# Side-chain preferences of a nanobody against TusB

A leucine near the end of a helix lay at the heart of the site on the target, the sulfurtransferase complex subunit TusB from Thalassolituus. The starting nanobody surrounded it with framework, CDR1 and CDR3 side chains, while the CDR3 backbone paired with a neighboring target strand. All structures and changes in binding were computed, not measured.

Target sequence: MILHQILSGKTQTLTDLSTVINPHDGLMLIGDGCYQISNRKLTAMTSNIFARTQDVDCRGLANLAQEIDLKLINDAEWVGLTLRFNKVVSWK

Starting nanobody: EVQLVESGGGLVQPGGSLRLSCAASGFDIDYTRMSWVRQAPGKGLEWVATIHEDGDSTIYVDSVKGRFTISRDNAKKSLYLQMNSLRAEDTAVYYCAALVLDGGSVEEKQLYRGQGTLVTVSS

The two are predicted to dock like this:
């Protein structure tokens, strides 16, 4: 199982990810990657979706994040999340 | 070859203390964030604590904050967990863990864990 960390808001990033992601993999939205919250493909790829609370809040995405099945996590929870997967891959 | 070997587990009464050790080899510990994770009987893996490469930046899960201290000795290639004021809920197999850079065109890190050491807190 892989945790995919998404740092880019580009639609091509999720398109590329969709070719390799497994349903049991995790998605973690970081920085500008939080703009992927508006991408309809996001929830279709996995149910294990996380985003950094600070990054969502500072981009004004809190209301949009509440509309989908996504878990907002702090930095301590993020460290713990990275240790629940066999591999961590970052998409910049 | 990456190896992580934990030791120092045992049986202890509530309120007691234990010090866990982890011997690390096969990677450059000086540049690797090190963590302790645990697994209670019949439960999933729970992150406990992390120490950054510089040895000074530490983060703990709330349930152990103020009771557990993570530390490292890079000269001995060792990671430690000092556990004080132990509670029955701390009963678990404790694992040393590291995300080690795996290379490639994207940043990829592989999780390694040791075999674990059993801590039992029981009256």
């Amino acid at each position: 199982m892989i945790l995919h960390q998404i740092l880019s808001g580009k639609t091509q990033t999720l398109t590329d990810l969709s070719t390799v992601i497994n349903p049991h993999d995790g998605l973690m939205l970081i920085g500008d990657g939080c703009y992927q919250i508006s991408n309809r493909k996001l929830t279709a790829m996995t149910s294990n979706i996380f985003a950094r609370t600070q990054d969502v809040d500072c981009r004004g995405l809190a209301n949009l994040a509440q509309e989908i099945d996504l878990k907002l996590i702090n930095d301590a929870e993020w460290v713990g999340l990275t240790l629940r997967f066999n591999k961590v891959v970052s998409w910049k | 070859e990456v190896q992580l070997v934990e030791s120092g587990g045992g049986l202890v009464q509530p309120g007691g203390s234990l010090r866990l050790s982890c011997a690390a080899s096969g990677f450059d510990i000086d540049y690797t964030r090190m963590s302790w994770v645990r697994q209670a009987p019949g439960k999933g893996l729970e992150w406990v604590a992390t120490i950054h490469e510089d040895g000074d930046s530490t983060i703990y899960v709330d349930s152990v904050k103020g009771r557990f201290t993570i530390s490292r000795d890079n000269a001995k290639k060792s990671l430690y967990l000092q556990m004080n004021s132990l509670r029955a809920e701390d009963t678990a197999v404790y694992y040393c863990a590291a995300l080690v850079l795996d290379g490639g065109s994207v940043e990829e890190k592989q999780l390694y864990r040791g075999q674990g050491t059993l801590v039992t807190v029981s009256s």

Nanobody residues were numbered sequentially, not by an antibody scheme. Each mutant was built on and compared with the reference, the best design up to that point.

## CDR3 along the target strand

If V106P were made in the starting nanobody, binding would probably be severely compromised. Binder V106 had no stable contact with TusB, and the mutant could not be placed reliably on the target. Proline restricts the backbone and may have suited this version of the loop poorly.

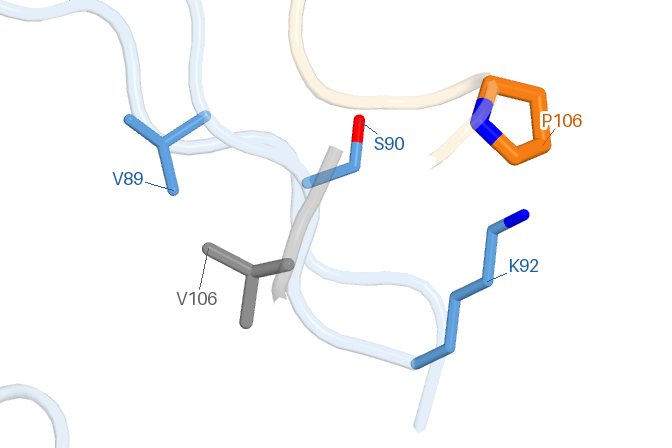
V106P overlaid on the reference pose near target V89, S90 and K92, with the old side chain gray, the new one orange and target residues blue. Here and below, any dashes link polar atoms that lie close in one sampled model; some don't hold up in repeat predictions, and the text doesn't count them.

Relative to the reference, I59M/E107S gave a much poorer predicted binder. I59 in CDR2 had rested on target A76, while binder E107 had paired its backbone with target S90 and formed a salt bridge with K92. No dependable complex emerged, and the two effects could not be separated.

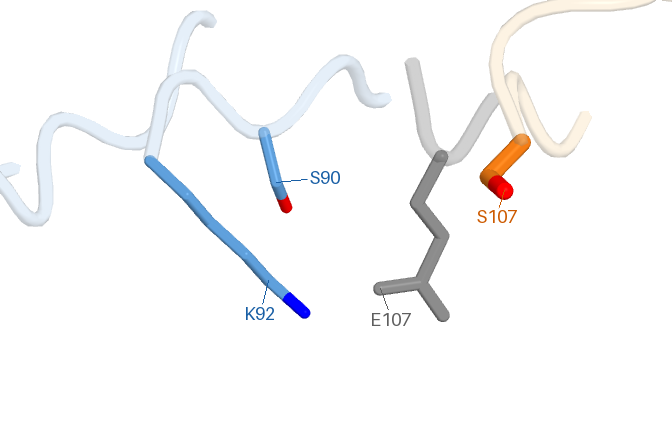
E107S overlaid on the reference pose beside target S90 and K92.

In the E107D mutant, predicted binding was far weaker than in the reference, and the binding mode was uncertain. Aspartate keeps the charge but is one carbon shorter, so reach toward target K92 or backbone preference may have mattered.

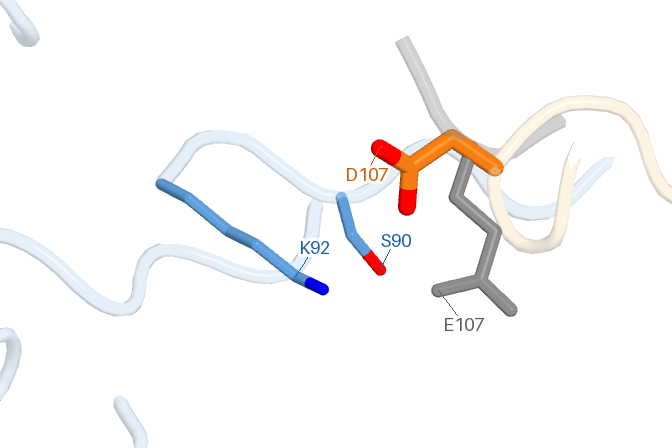
E107D overlaid on the reference pose beside target S90 and K92.

V106Y appeared strongly unfavorable to modelled binding. The valine had no persistent contact to lose and the mutant had no reliable placement, so contacts did not explain the result.

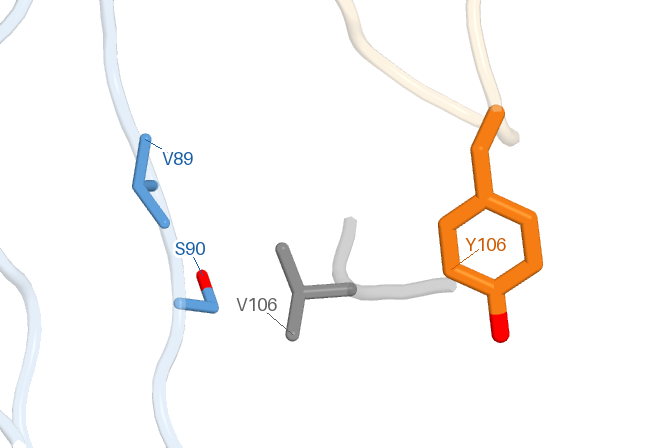
V106Y overlaid on the reference pose near target V89 and S90.

## The helix end and the adjoining strand

If S35D/L111N were made, binding would probably be improved. Binder residue 35 lay against target L83 as either serine or aspartate. Binder L111 had touched target L83 and N86. The asparagine gave up L83, kept the packing and backbone pairing with N86, and added hydrogen bonds to the backbone of target T82 and F85. An amide can satisfy backbone groups left exposed where a helix ends, a plausible source of the gain, although neither mutation was tested alone.

Elsewhere, binder D102 gained a salt bridge to target K87, while binder W47, L99 and E108 lost packing against target G80, T82 and K87, respectively. This mutant became the reference.

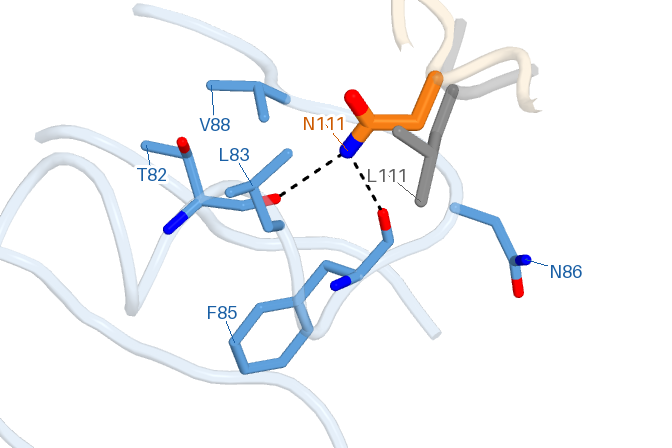
L111N with target T82, L83, F85, N86 and V88.

Compared with that reference, R33Y/N111S made a much poorer predicted binder, with no trustworthy pose. Binder R33 had hydrogen-bonded to target T82, and N111 to the backbone of T82 and F85. Both mutations thus altered polar contacts at the helix end, and serine may have been too short to replace the amide.

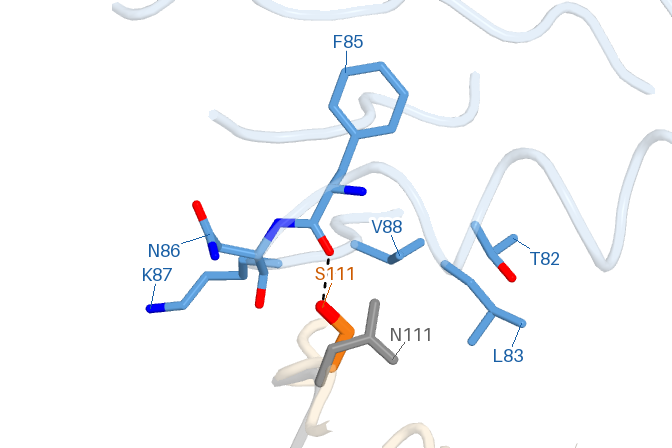
N111S with target T82, L83, F85 and N86.

In the E107M/E108L mutant, computed binding was weaker than in the reference. Binder M107 kept the backbone pairing with target S90 but lost the salt bridge to K92. Binder L108 touched target K87 as well as V89, and Q110 also settled against K87. The added packing apparently did not compensate for removing negative charge beside the target's lysines.

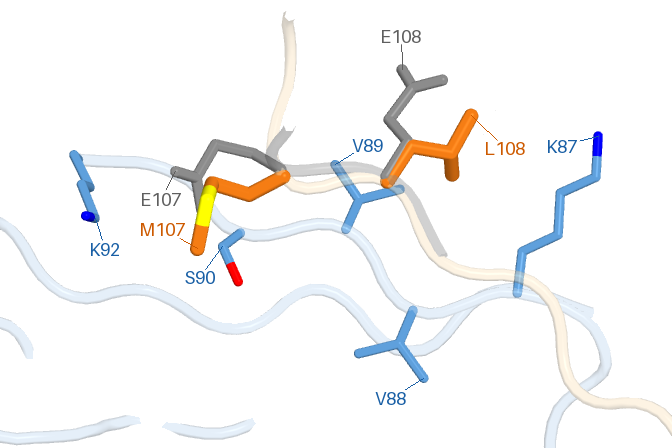
E107M/E108L along target K87, V88, V89, S90 and K92.

L99K seemed highly unfavorable to predicted binding. Binder L99 had packed against target V88, and the mutant yielded no convincing complex. The likely cost was placing a charge at a nonpolar contact.

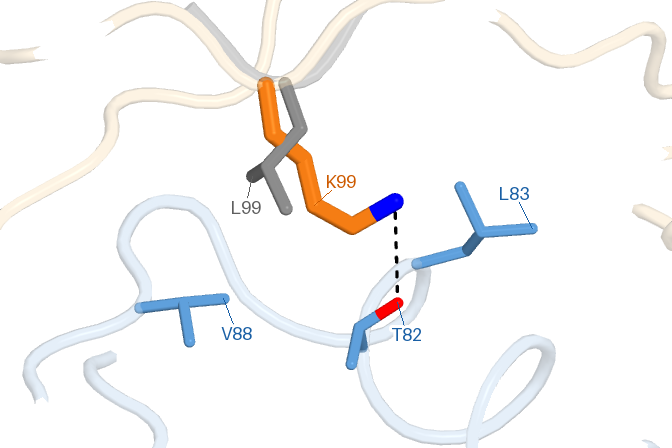
L99K with target T82, L83 and V88.

If K109Y were made, binding would probably be compromised. Both residues paired with target V88 through the backbone, so the contacts left the decline unexplained.

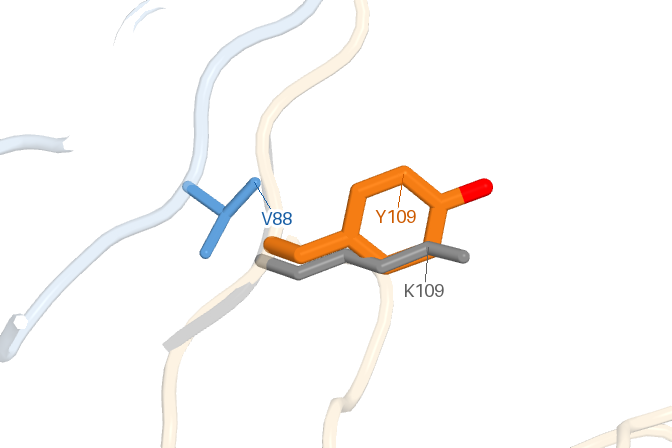
K109Y beside target V88.

## The CDR3 loop and the helix-facing surface

Relative to the reference carrying S35D/L111N, V106P made the nanobody a better predicted binder. Where valine had made no lasting contact, proline packed against target V89 and W91, although binder E107 lost its salt bridge to K92. A proline ring suits such an aliphatic and aromatic patch. The same mutation had fared very badly in the starting design, so its value evidently depended on one or both of the intervening changes. It was carried forward.

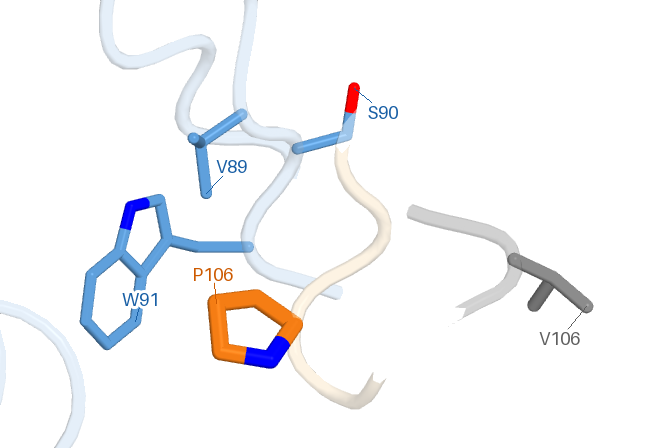
V106P near target V89, S90 and W91, with the previous binder overlaid on the new pose.

In the P106V/Q110S mutant, modelled binding was weaker than in the new reference. The reversion removed the packing on target V89 and W91. Binder Q110 had hydrogen-bonded to the backbone of target N86, whereas serine only grazed N86 and K87, and binder N111 also lost its packing on N86. Removal of the proline could alone have accounted for the decline.

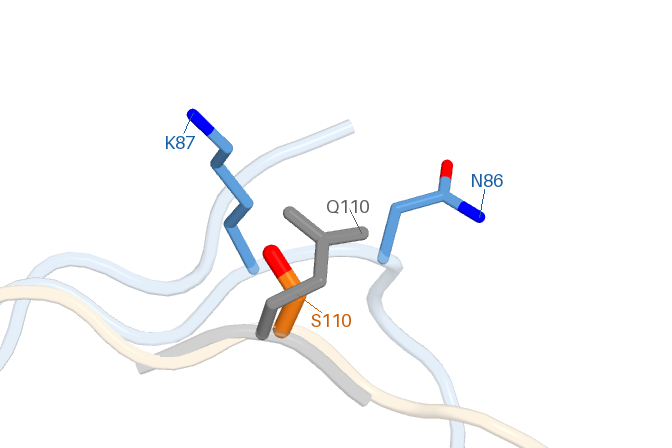
Q110S beside target N86 and K87.

L99Y/E107D appeared very unfavorable to computed binding and left the pose unresolved. Tyrosine may have crowded the space where binder L99 met target V88. Aspartate, which favors strands less than glutamate does, may have disturbed the backbone pairing with target S90.

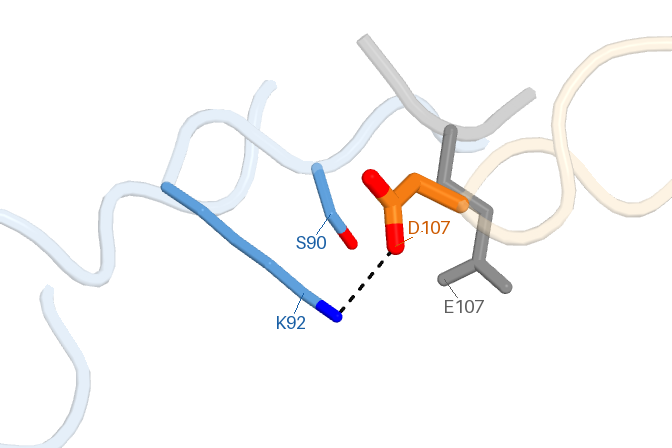
E107D beside target S90 and K92.

If D35L/I59P were made, binding would probably be greatly impaired. Binder D35 and I59 had rested on target L83 and V79, respectively, and the mutant could not be positioned with confidence. Proline may have distorted the binder strand carrying residue 59, though the leucine could also have contributed.

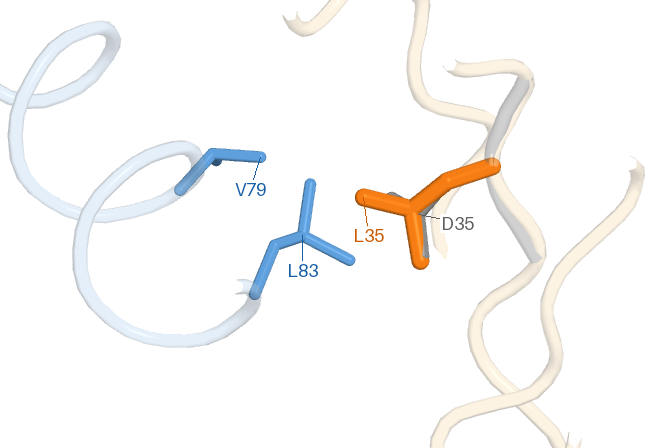
D35L overlaid on the reference pose near target V79 and L83.

Against the reference, P106V/Q110E gave a poorer predicted binder. Contact with target V89 and W91 was again lost, as was the packing of binder N111 on target N86. Binder E110 leaned on target K87 instead of hydrogen-bonding to N86, and formed no salt bridge despite its charge. It did not make up for the missing proline.

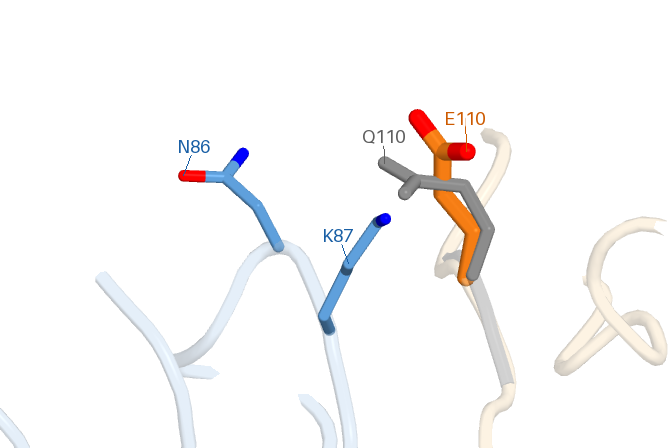
Q110E beside target N86 and K87.

In the S105R mutant, binding was expected to be weaker than in the reference. Neither residue engaged TusB consistently, but binder N111 lost its packing on target N86, suggesting an indirect effect through the loop.

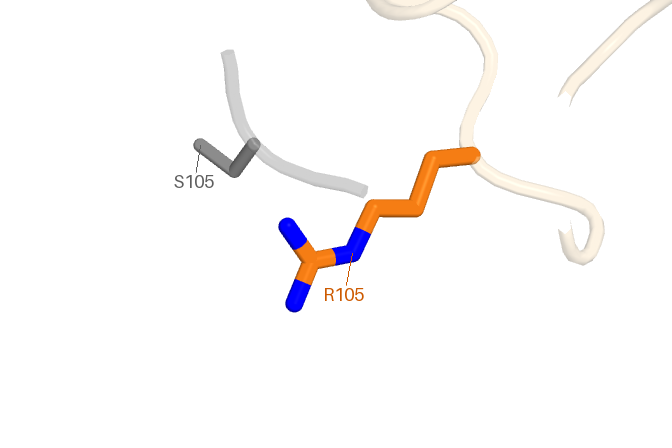
S105R with the previous binder overlaid on the new pose and no target residue close enough to draw.

E107S/Q110E seemed strongly detrimental to predicted binding. Binder S107 retained the backbone pairing with target S90 and packed against it, while E110 again exchanged the N86 hydrogen bond for contact with K87. These modest changes did not explain so large a loss, but showed that keeping the S90 pairing was not sufficient.

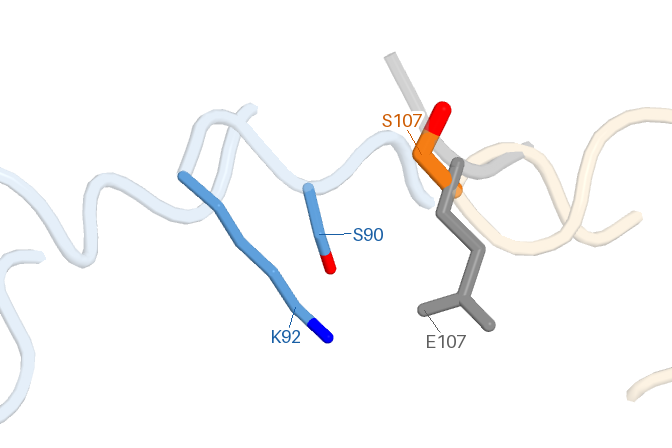
E107S beside target S90 and K92.

If D35Y/E108D were made, binding would probably be badly compromised. No reliable complex was obtained. Tyrosine may have been too bulky against target L83, and aspartate too short to reproduce the packing of binder E108 on target V89 and its salt bridge with K87.

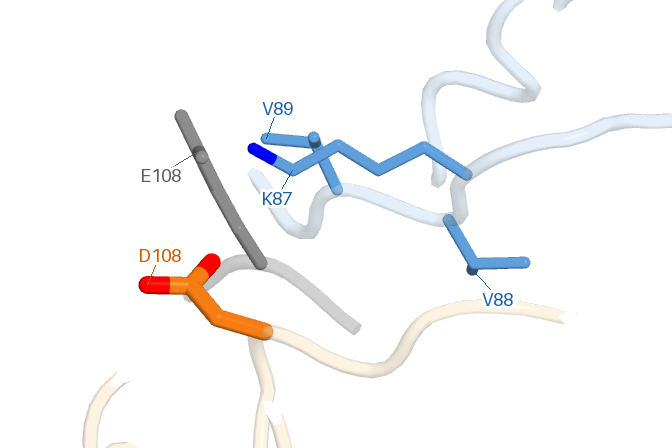
E108D with target K87, V88 and V89.

Relative to the reference, R33A/P106N produced a far poorer modelled binder. Alanine lost the hydrogen bond to target T82, and asparagine lost the packing on V89 and W91. Binder W47 regained contact with target G80, and E107 its salt bridge with K92, but these did not offset the losses.

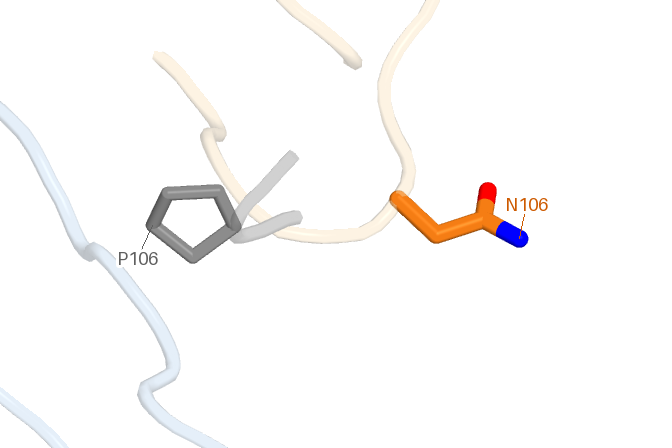
P106N with the previous binder overlaid on the new pose and no target residue close enough to draw.

In the D35S/D102I mutant, predicted binding was stronger than in the reference. Binder residue 35 stayed against target L83, and residue 102 only brushed K87 before and after. Binder I59 gained contact with target D75, while Q110 lost its hydrogen bond to target N86 and N111 its packing there. The contacts offered no clear explanation, although removing a charge beside nonpolar L83 may have helped. Both mutations were kept.

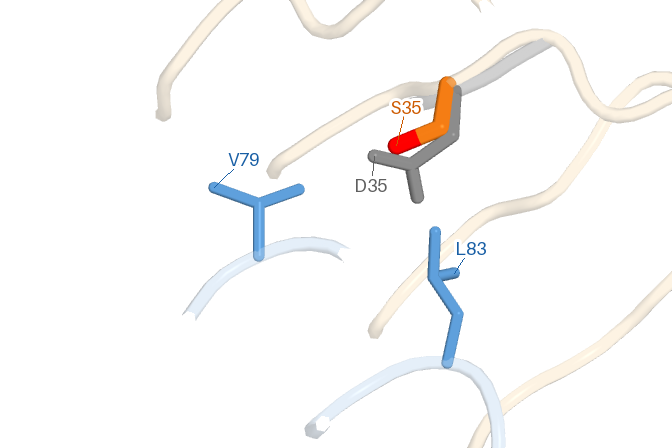
D35S with target V79 and L83.

## The interface as a whole

The best design differed from the start by D102I/V106P/L111N, residue 35 having returned to serine. It was predicted to bind far better than the starting nanobody, and its interface was modelled with confidence.

Final nanobody: EVQLVESGGGLVQPGGSLRLSCAASGFDIDYTRMSWVRQAPGKGLEWVATIHEDGDSTIYVDSVKGRFTISRDNAKKSLYLQMNSLRAEDTAVYYCAALVLIGGSPEEKQNYRGQGTLVTVSS

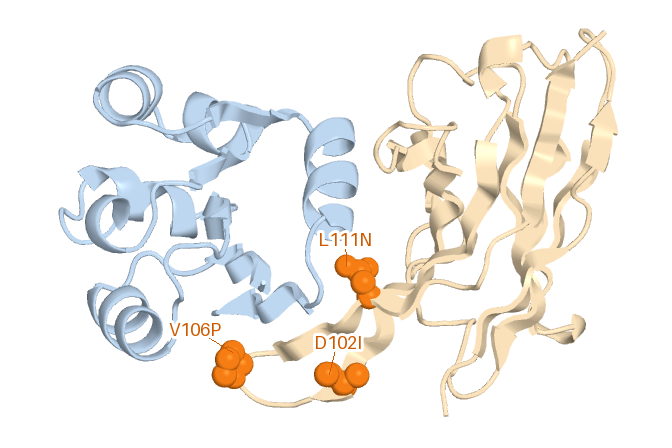
The final complex, with TusB pale blue, the nanobody pale orange and side chains that differ from the start as orange spheres.

The predictions favored a CDR3 whose backbone paired with target S90, V88 and N86 through binder residues 107, 109 and 111. The best designs used asparagine at 111 to reach the backbone of target T82 and F85 and, in that setting, proline at 106 to cover V89 and W91. Glutamates at binder 107 and 108 suited the lysine-bearing strand, and no mutant replacing S105, K109 or Q110 did better.

On the helix, the favored arrangement kept binder R33 hydrogen-bonded to target T82 and a small residue at 35 against L83. Binder W47, T50 and I59 supplied packing along the helix, and L99 covered target V88. The predictions argued against lysine at 99, aspartate at 107, arginine at 105 and tyrosine at 109, and, in the starting loop, tyrosine at 106. Bulky residues at 35 or 99, proline at 59 and replacement of R33 also appeared best avoided, although that evidence came only from double mutants.